# A nanobody against an archaeal uroporphyrinogen decarboxylase domain protein

The target is a uroporphyrinogen decarboxylase (URO-D) domain-containing protein from Archaea.

Target sequence: MTSRGGVGVLHICGNVQKILKEMAEVGFDALSIEEKVDVAAAKAVIGPRPALVGNISAAKTLFLGKPEQVREEAKRAIAAGINVLAPGCGIAPRTPLENIRALVDAST

Starting nanobody, numbered sequentially along its chain: QVQLVESGGGSVQAGGSLRLSCAASGNVASLMNAGWFRQGPGKEREGVASIIVILGRPYYTDSVKGRFTISQDNAKNTIYLQMNSLKPEDTAMYFCAGSAQFLIGRPLAPLYQYWGRGTQVTVSS

Computed backbone of the complex, before any changes:
Amino acid sequence: MTSRGGVGVLHICGNVQKILKEMAEVGFDALSIEEKVDVAAAKAVIGPRPALVGNISAAKTLFLGKPEQVREEAKRAIAAGINVLAPGCGIAPRTPLENIRALVDAST
Amino acid sequence: QVQLVESGGGSVQAGGSLRLSCAASGNVASLMNAGWFRQGPGKEREGVASIIVILGRPYYTDSVKGRFTISQDNAKNTIYLQMNSLKPEDTAMYFCAGSAQFLIGRPLAPLYQYWGRGTQVTVSS
Repeated sequence: MTSRGGVGVLHICGNVQKILKEMAEVGFDALSIEEKVDVAAAKAVIGPRPALVGNISAAKTLFLGKPEQVREEAKRAIAAGINVLAPGCGIAPRTPLENIRALVDAST
Repeated sequence: QVQLVESGGGSVQAGGSLRLSCAASGNVASLMNAGWFRQGPGKEREGVASIIVILGRPYYTDSVKGRFTISQDNAKNTIYLQMNSLKPEDTAMYFCAGSAQFLIGRPLAPLYQYWGRGTQVTVSS
């Protein structure tokens, strides 16, 4: 579906903290960010728009970590200003289901 | 390459119920989230409900909590929206949507890639 009222969603790989203001000024509806991005600093730069999507580590936390580590990282991301909680990149095959559940439950 | 087909729309008096269905076909294994959106006359499209497919975990926008229920039948690759206690304000074109992204929380339309053509719901007072 094409965007309405904006230019869609931008996924930015890597640590792109320095260019976030320019990216937000383009008018994207959402920015998808990875775990290396400082969410609070990004939010301070971009303001209430675009929505921030991310930024849970798919490898270190979801695949390799434990449920308690997943919950802690998720709660920190939400407190820092994440609007839509998601992995920073795709979920690896065979990611433990208990870690996926912990991520989902942290938003409750 | 996921196709979504909605059905079950129609007209109903306020206080009534309807059940929408959305049949998914194609590469359905790629769907991480599915959901329902709606667009009323002269309004922007808004999220209604979503579900995380592998967990069956639902989310709702505030205006429908307690009245609408999203569910799924994985054997049929179908998601449903049970709409109870319908109000004239619920009148809208309802769209089924899907996303290959794993998303937590209320549905946000720009994050969804696959869309049905919509089914009309009209609630008369």

Every structure and binding outcome here is a prediction drawn from a modelled interface, not a measurement.

## CDR3 near the target's strands and D29

Carrying P110→R, the binder is predicted to bind worse than the running best, which for now is the starting design. The binder's P110 rests against target D29, so an arginine might seem well placed for a salt bridge. Yet the mutant has no reliably modelled placement on the target, and a nearby opposite charge is evidently no guarantee of a gain.

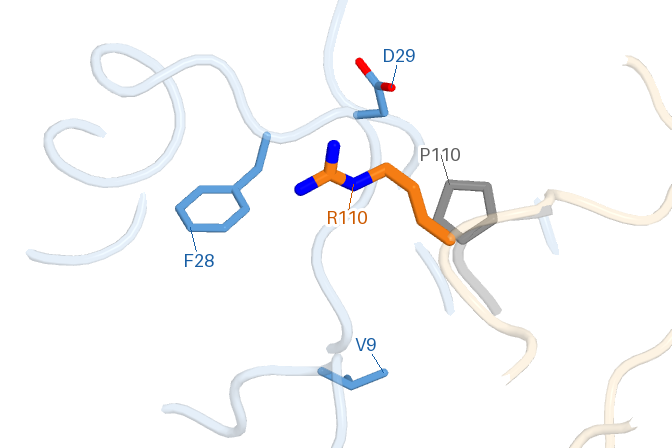
P110→R near target V9, F28 and D29, with the old side chain in gray, the new one in orange and target residues in blue. The close-ups each come from a single predicted structure, whose polar contacts are dashed; the text counts only contacts that most of the models share.

Within the binder, the L103→Y change increases its predicted affinity for the target. The leucine only grazes target V53, V84, L85 and A86, whereas the tyrosine settles against V53 and V84, probably because its broad ring reaches these nonpolar strand residues more fully. Elsewhere, binder I54 gains target L97 and binder R57 forms a salt bridge with target D105, while binder F102 loses target V104 and binder L111 loses target V53. Y103 is carried forward.

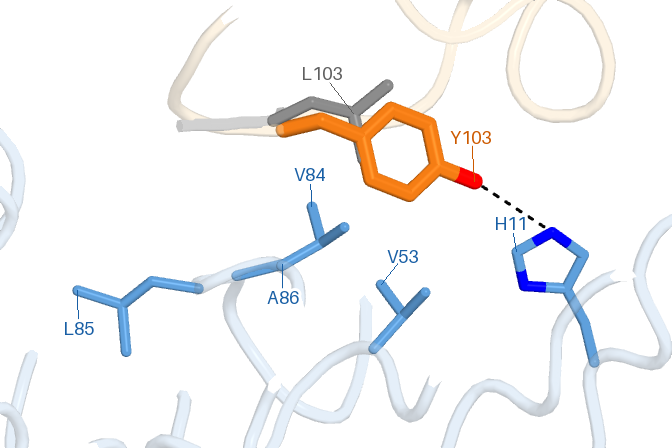
L103→Y beside target H11, V53, V84, L85 and A86.

The P110→I variant is expected to leave this binder about as able to bind the target as the running best. Isoleucine keeps the contact with target D29 and adds target V9, but the binder's neighbouring L111 lets go of V9. One residue seems simply to take over from another, and P110 stays.

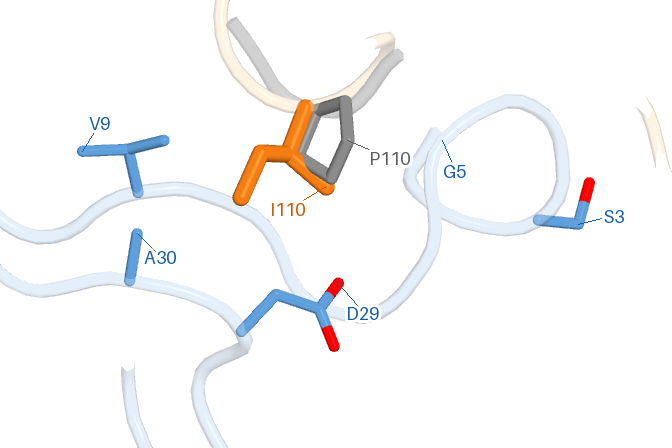
P110→I with target V9, D29 and A30.

Under Y112→R, the predicted affinity of this binder moves downward. Binder Y112 has no consistent contact with the target, and the arginine mutant yields no dependable complex, so contacts do not explain the loss. The tyrosine may help support the shape of CDR3.

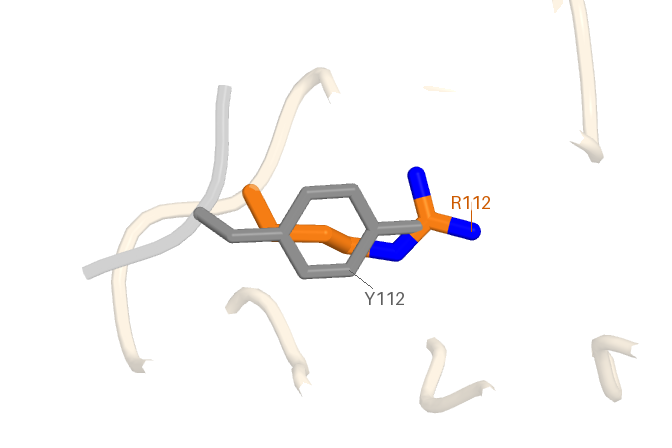
Y112→R, with no target residue close enough to be drawn.

Engineered into the running best, the L111→P mutation is predicted to loosen binding to the target greatly. Binder L111 lies against target V9, while the proline mutant cannot be placed with confidence. Proline shortens the side chain, removes a backbone NH and restricts the backbone right after P110, so the cost could come from loop shape as well as lost packing.

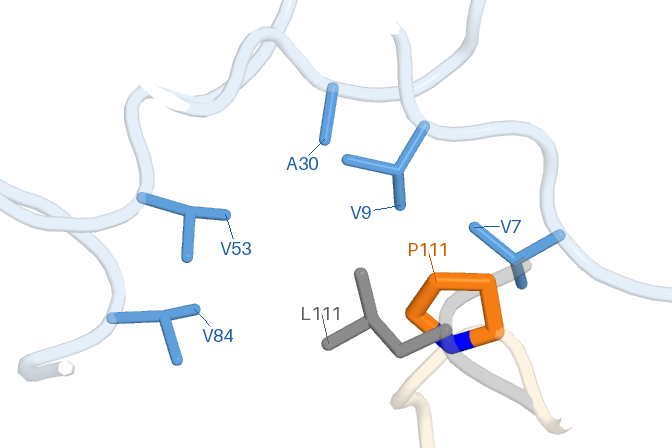
L111→P near target V9, A30, V53 and V84.

## CDR2 and CDR3, from the target's helix to its loops

Predicted affinity of the binder for the target following I52→W, with the running best as reference, decreases sharply. I52, in the binder's CDR2, touches V104 on a target helix. With tryptophan the modelled complex becomes uncertain, which suggests that a bulky double ring does not fit where a compact aliphatic side chain does.

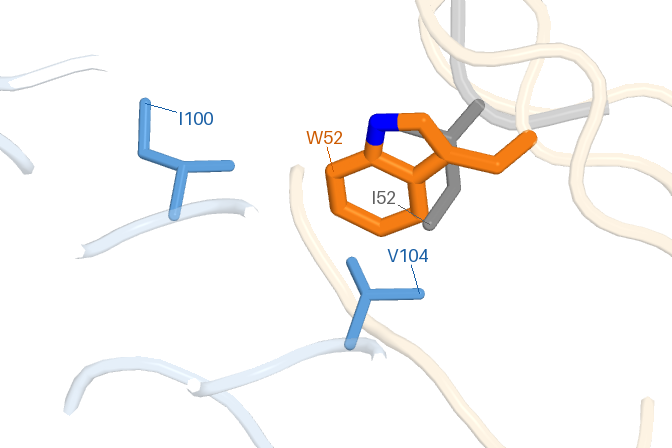
I52→W facing target I100 and V104.

Carrying P110→N, the binder is expected to bind worse than the running best. The asparagine stays against target D29 and even forms a hydrogen bond to it. A polar group must give up bonds to water to make such a contact, so the net gain can be small or negative. With arginine also unfavourable and isoleucine neutral, position 110 appears to prefer a nonpolar side chain.

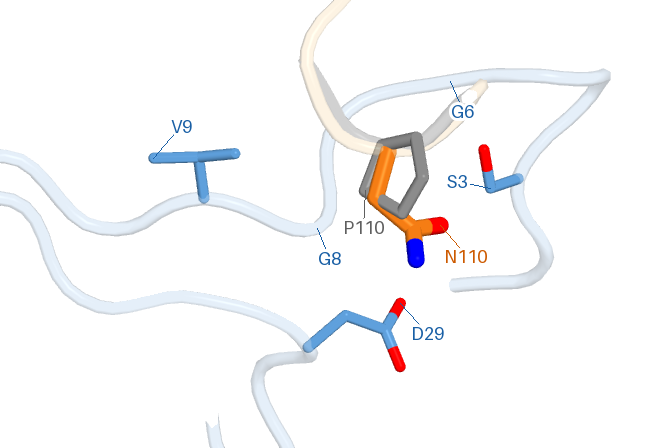
P110→N with target G8, V9 and D29.

Within the binder, the F102→L change raises the predicted affinity for the target. The phenylalanine contacts target P87, I91 and I100, while the leucine retains only P87, so the contacts alone do not account for the gain. Perhaps the smaller side chain sits more comfortably in a confined space. L102 joins Y103 in the running best.

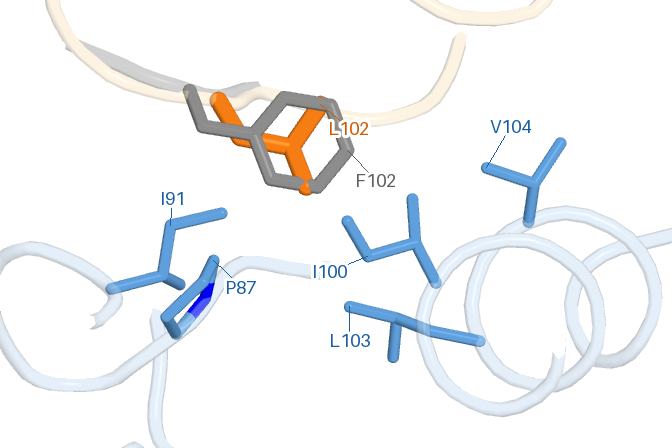
F102→L among target P87, I91, I100, L103 and V104.

## Side chains around target V104

The I104→T variant is expected to leave the binder roughly as able to bind the target as before. Binder I104 makes a backbone-to-backbone hydrogen bond with target L85, and its side chain nestles among target L85, L103 and V104. Threonine keeps that bond and the packing with L85 and V104, trades target L103 for S107, and adds a hydrogen bond to the L85 backbone. Being branched like isoleucine, it plausibly fills enough of the same space. I104 is retained.

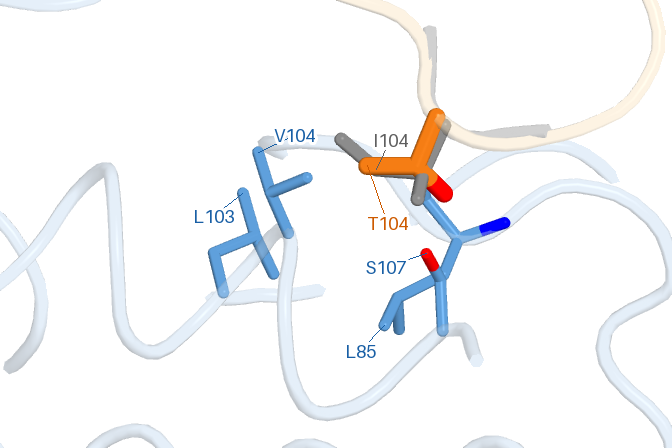
I104→T beside target L85, L103, V104 and S107.

Under L55→W, the binder's computed affinity moves steeply downward. Binder L55 spans the target's helix at L97, I100, R101 and V104. Tryptophan loses L97, and the adjacent binder I54 loses both L97 and I100. New contacts do appear, from binder L102 to target I91 and V104 and from binder L108 to target V84, but they do not compensate. The large ring probably pushes CDR2 out of its close fit on the helix.

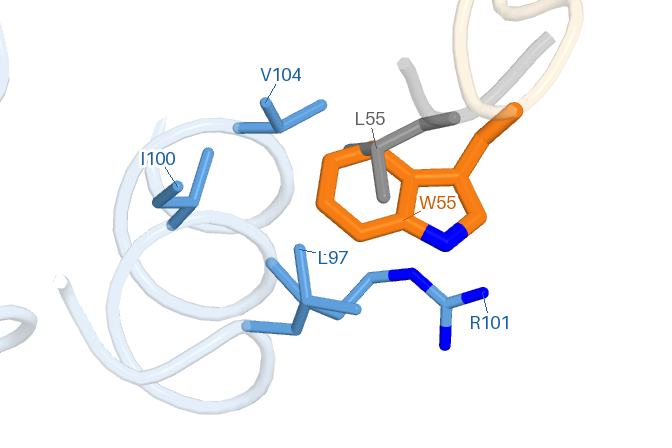
L55→W against target L97, I100, R101 and V104.

Engineered into the running best, the I104→S mutation is predicted to weaken binding severely. Serine preserves the backbone bond with target L85, still touches target V104, and forms hydrogen bonds to the V104 backbone and to target S107. However, it gives up isoleucine's packing with target L85 and L103. Threonine, only a methyl group larger, keeps the L85 packing and is tolerated, so branched nonpolar bulk seems to matter more here than added hydrogen bonds.

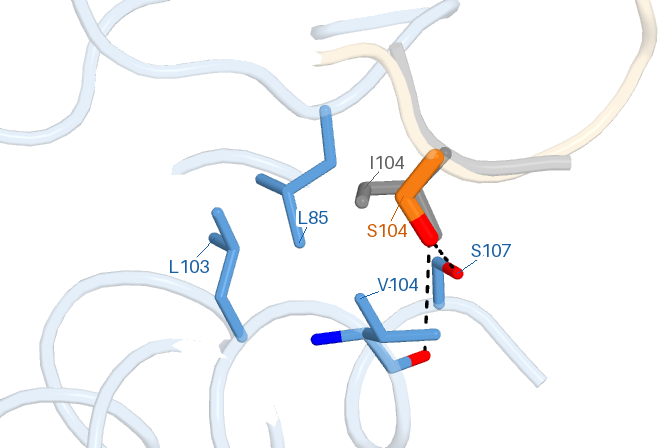
I104→S with target L85, L103, V104 and S107.

## The strand surface and its neighbouring contacts

Modelled affinity for the target following Y103→I, with the running best as reference, decreases. In the running best, binder Y103 covers target V53, V84 and A86, whereas isoleucine merely brushes V84 and L85. Binder L111 regains target V53, and the salt bridge from binder R57 to target D105 disappears. This resembles the original leucine, and suggests that being hydrophobic is not enough without the reach of the ring.

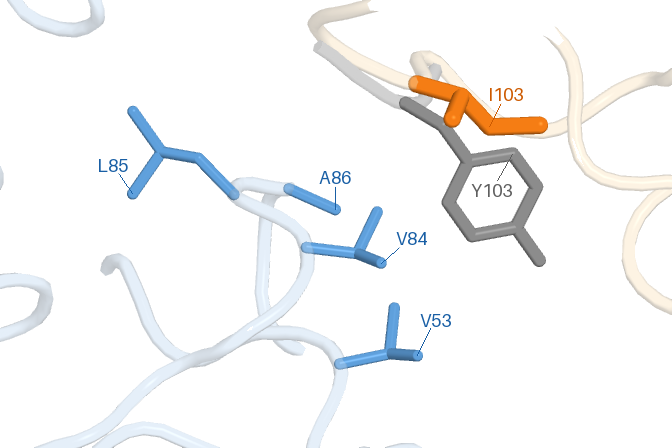
Y103→I beside target V53, V84, L85 and A86.

Carrying I52→N, the binder is predicted to bind far worse than the running best. Asparagine is close to isoleucine in size, but it puts a polar amide where a hydrocarbon meets target V104, and no trustworthy bound arrangement emerges. Together with the tryptophan result, this points to a position sensitive to both size and polarity.

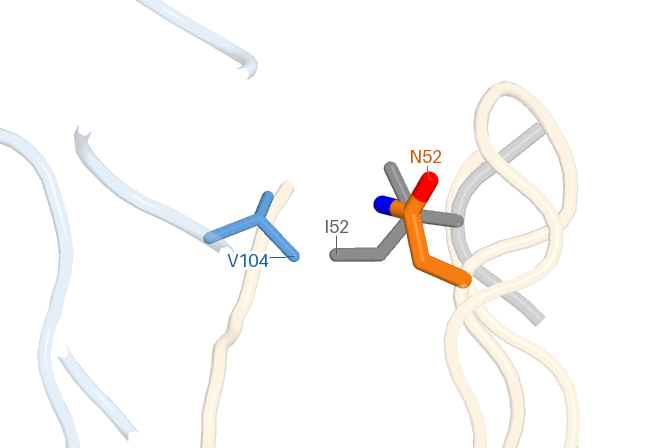
I52→N facing target V104.

Within the binder, the L102→W change markedly decreases its predicted affinity for the target. Binder L102 sits against target P87, and the tryptophan mutant has no well-defined position on the target. Leucine, phenylalanine and tryptophan fare progressively worse here as they grow, which is consistent with limited room.

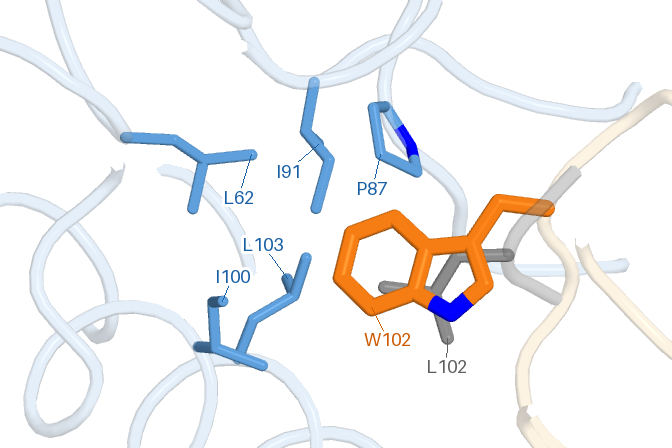
L102→W among target L62, P87, I91, I100 and L103.

The L108→W variant is expected to leave this binder much better able to bind the target. Binder L108 only skims target V84, but tryptophan spreads across target D29, A30, A51 and V84. The small alanine side chains probably leave space for a broad ring to lie against the strands. Binder M32, in CDR1, also gains target I91. The improvement comes even though binder I52 and L55 lose their packing with target V104 and the salt bridge between binder R57 and target D105 is lost. W108 is carried forward with L102 and Y103.

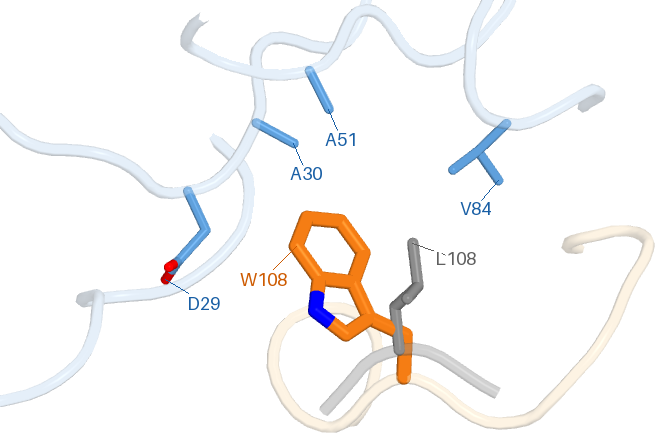
L108→W against target D29, A30, A51 and V84.

Under Y103→D, the predicted affinity of this binder falls a long way. The tyrosine's partners, target V53, V84 and A86, are all nonpolar, and with aspartate the model cannot settle on a convincing complex. A short, charged side chain likely fails to cover this patch and is also costly to bury against it.

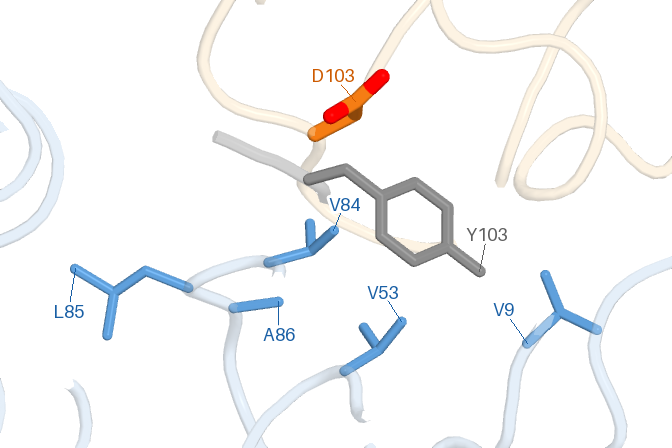
Y103→D near target V9, V53, V84, L85 and A86.

## CDR2 along the helix

Engineered into the running best, the I52→L mutation is predicted to preserve binding at about the same level. Binder I52 now makes only glancing contact with target V104, and leucine touches target I100 and V104 just as lightly. Binder I54 loses target I100, binder L55 loses target L97 and binder Y103 loses target A86, with no clear net cost. Unlike tryptophan or asparagine, leucine matches both the size and the nonpolar character of isoleucine, which may be why it is tolerated. I52 stays.

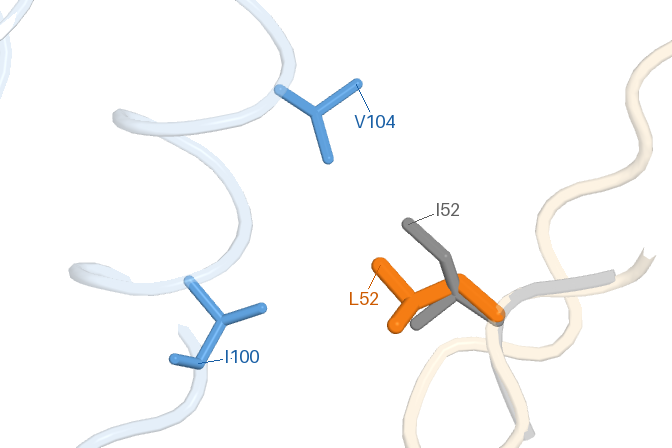
I52→L facing target I100 and V104.

Predicted affinity for the target following L55→I, with the running best as reference, is essentially maintained. Isoleucine meets the same target residues as leucine, namely L97, I100 and R101. This stretch of helix appears to accept either branching pattern in a side chain of this size. L55 remains in place.

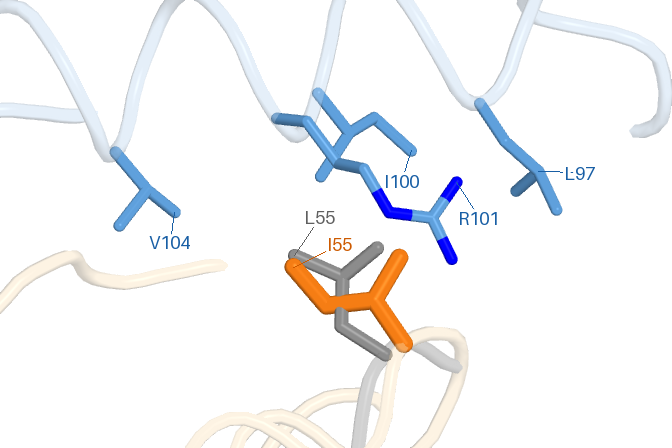
L55→I against target L97, I100, R101 and V104.

## The whole interface

The best design overall carries F102→L, L103→Y and L108→W, all in CDR3. It is predicted to bind far better than the starting nanobody, and its interface is modelled with confidence.

Final sequence: QVQLVESGGGSVQAGGSLRLSCAASGNVASLMNAGWFRQGPGKEREGVASIIVILGRPYYTDSVKGRFTISQDNAKNTIYLQMNSLKPEDTAMYFCAGSAQLYIGRPWAPLYQYWGRGTQVTVSS

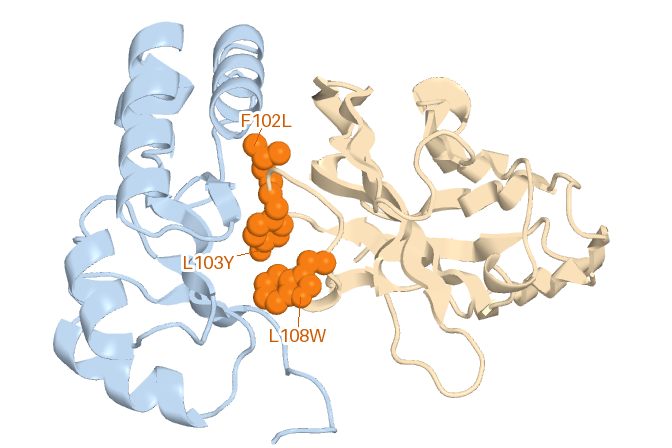
The whole final complex, with the target in pale blue, the binder in pale orange and the side chains that differ from the start as orange spheres.

The predictions favor a largely nonpolar interface, with each side chain sized to its site. The target's strand surface rewards aromatic rings: binder Y103 over target V53, V84 and A86, and binder W108 over target D29, A30, A51 and V84. Between strand and helix, binder position 104 makes a backbone hydrogen bond with target L85 and does best with a branched side chain, isoleucine or threonine. Binder position 102, against target P87, favors leucine over larger rings.

On the target's helix, binder I54 and L55 cover L97 and I100, with L55 also reaching R101 and binder R57 lying against target V104. Binder positions 52 and 55 each accept leucine or isoleucine. Binder M32 meets target I91, and binder position 110, beside target G8 and D29, suits proline or isoleucine.

In the binder, the predictions argue against tryptophan at 52, 55 or 102, against the polar or charged replacements tried at 52, 103 and 110, and against shrinking 104 to serine. Proline at 111 and arginine at 112 are also disfavored, although neither position holds a steady contact in the final complex. Overall, the models favor well-fitted nonpolar coverage over extra hydrogen bonds.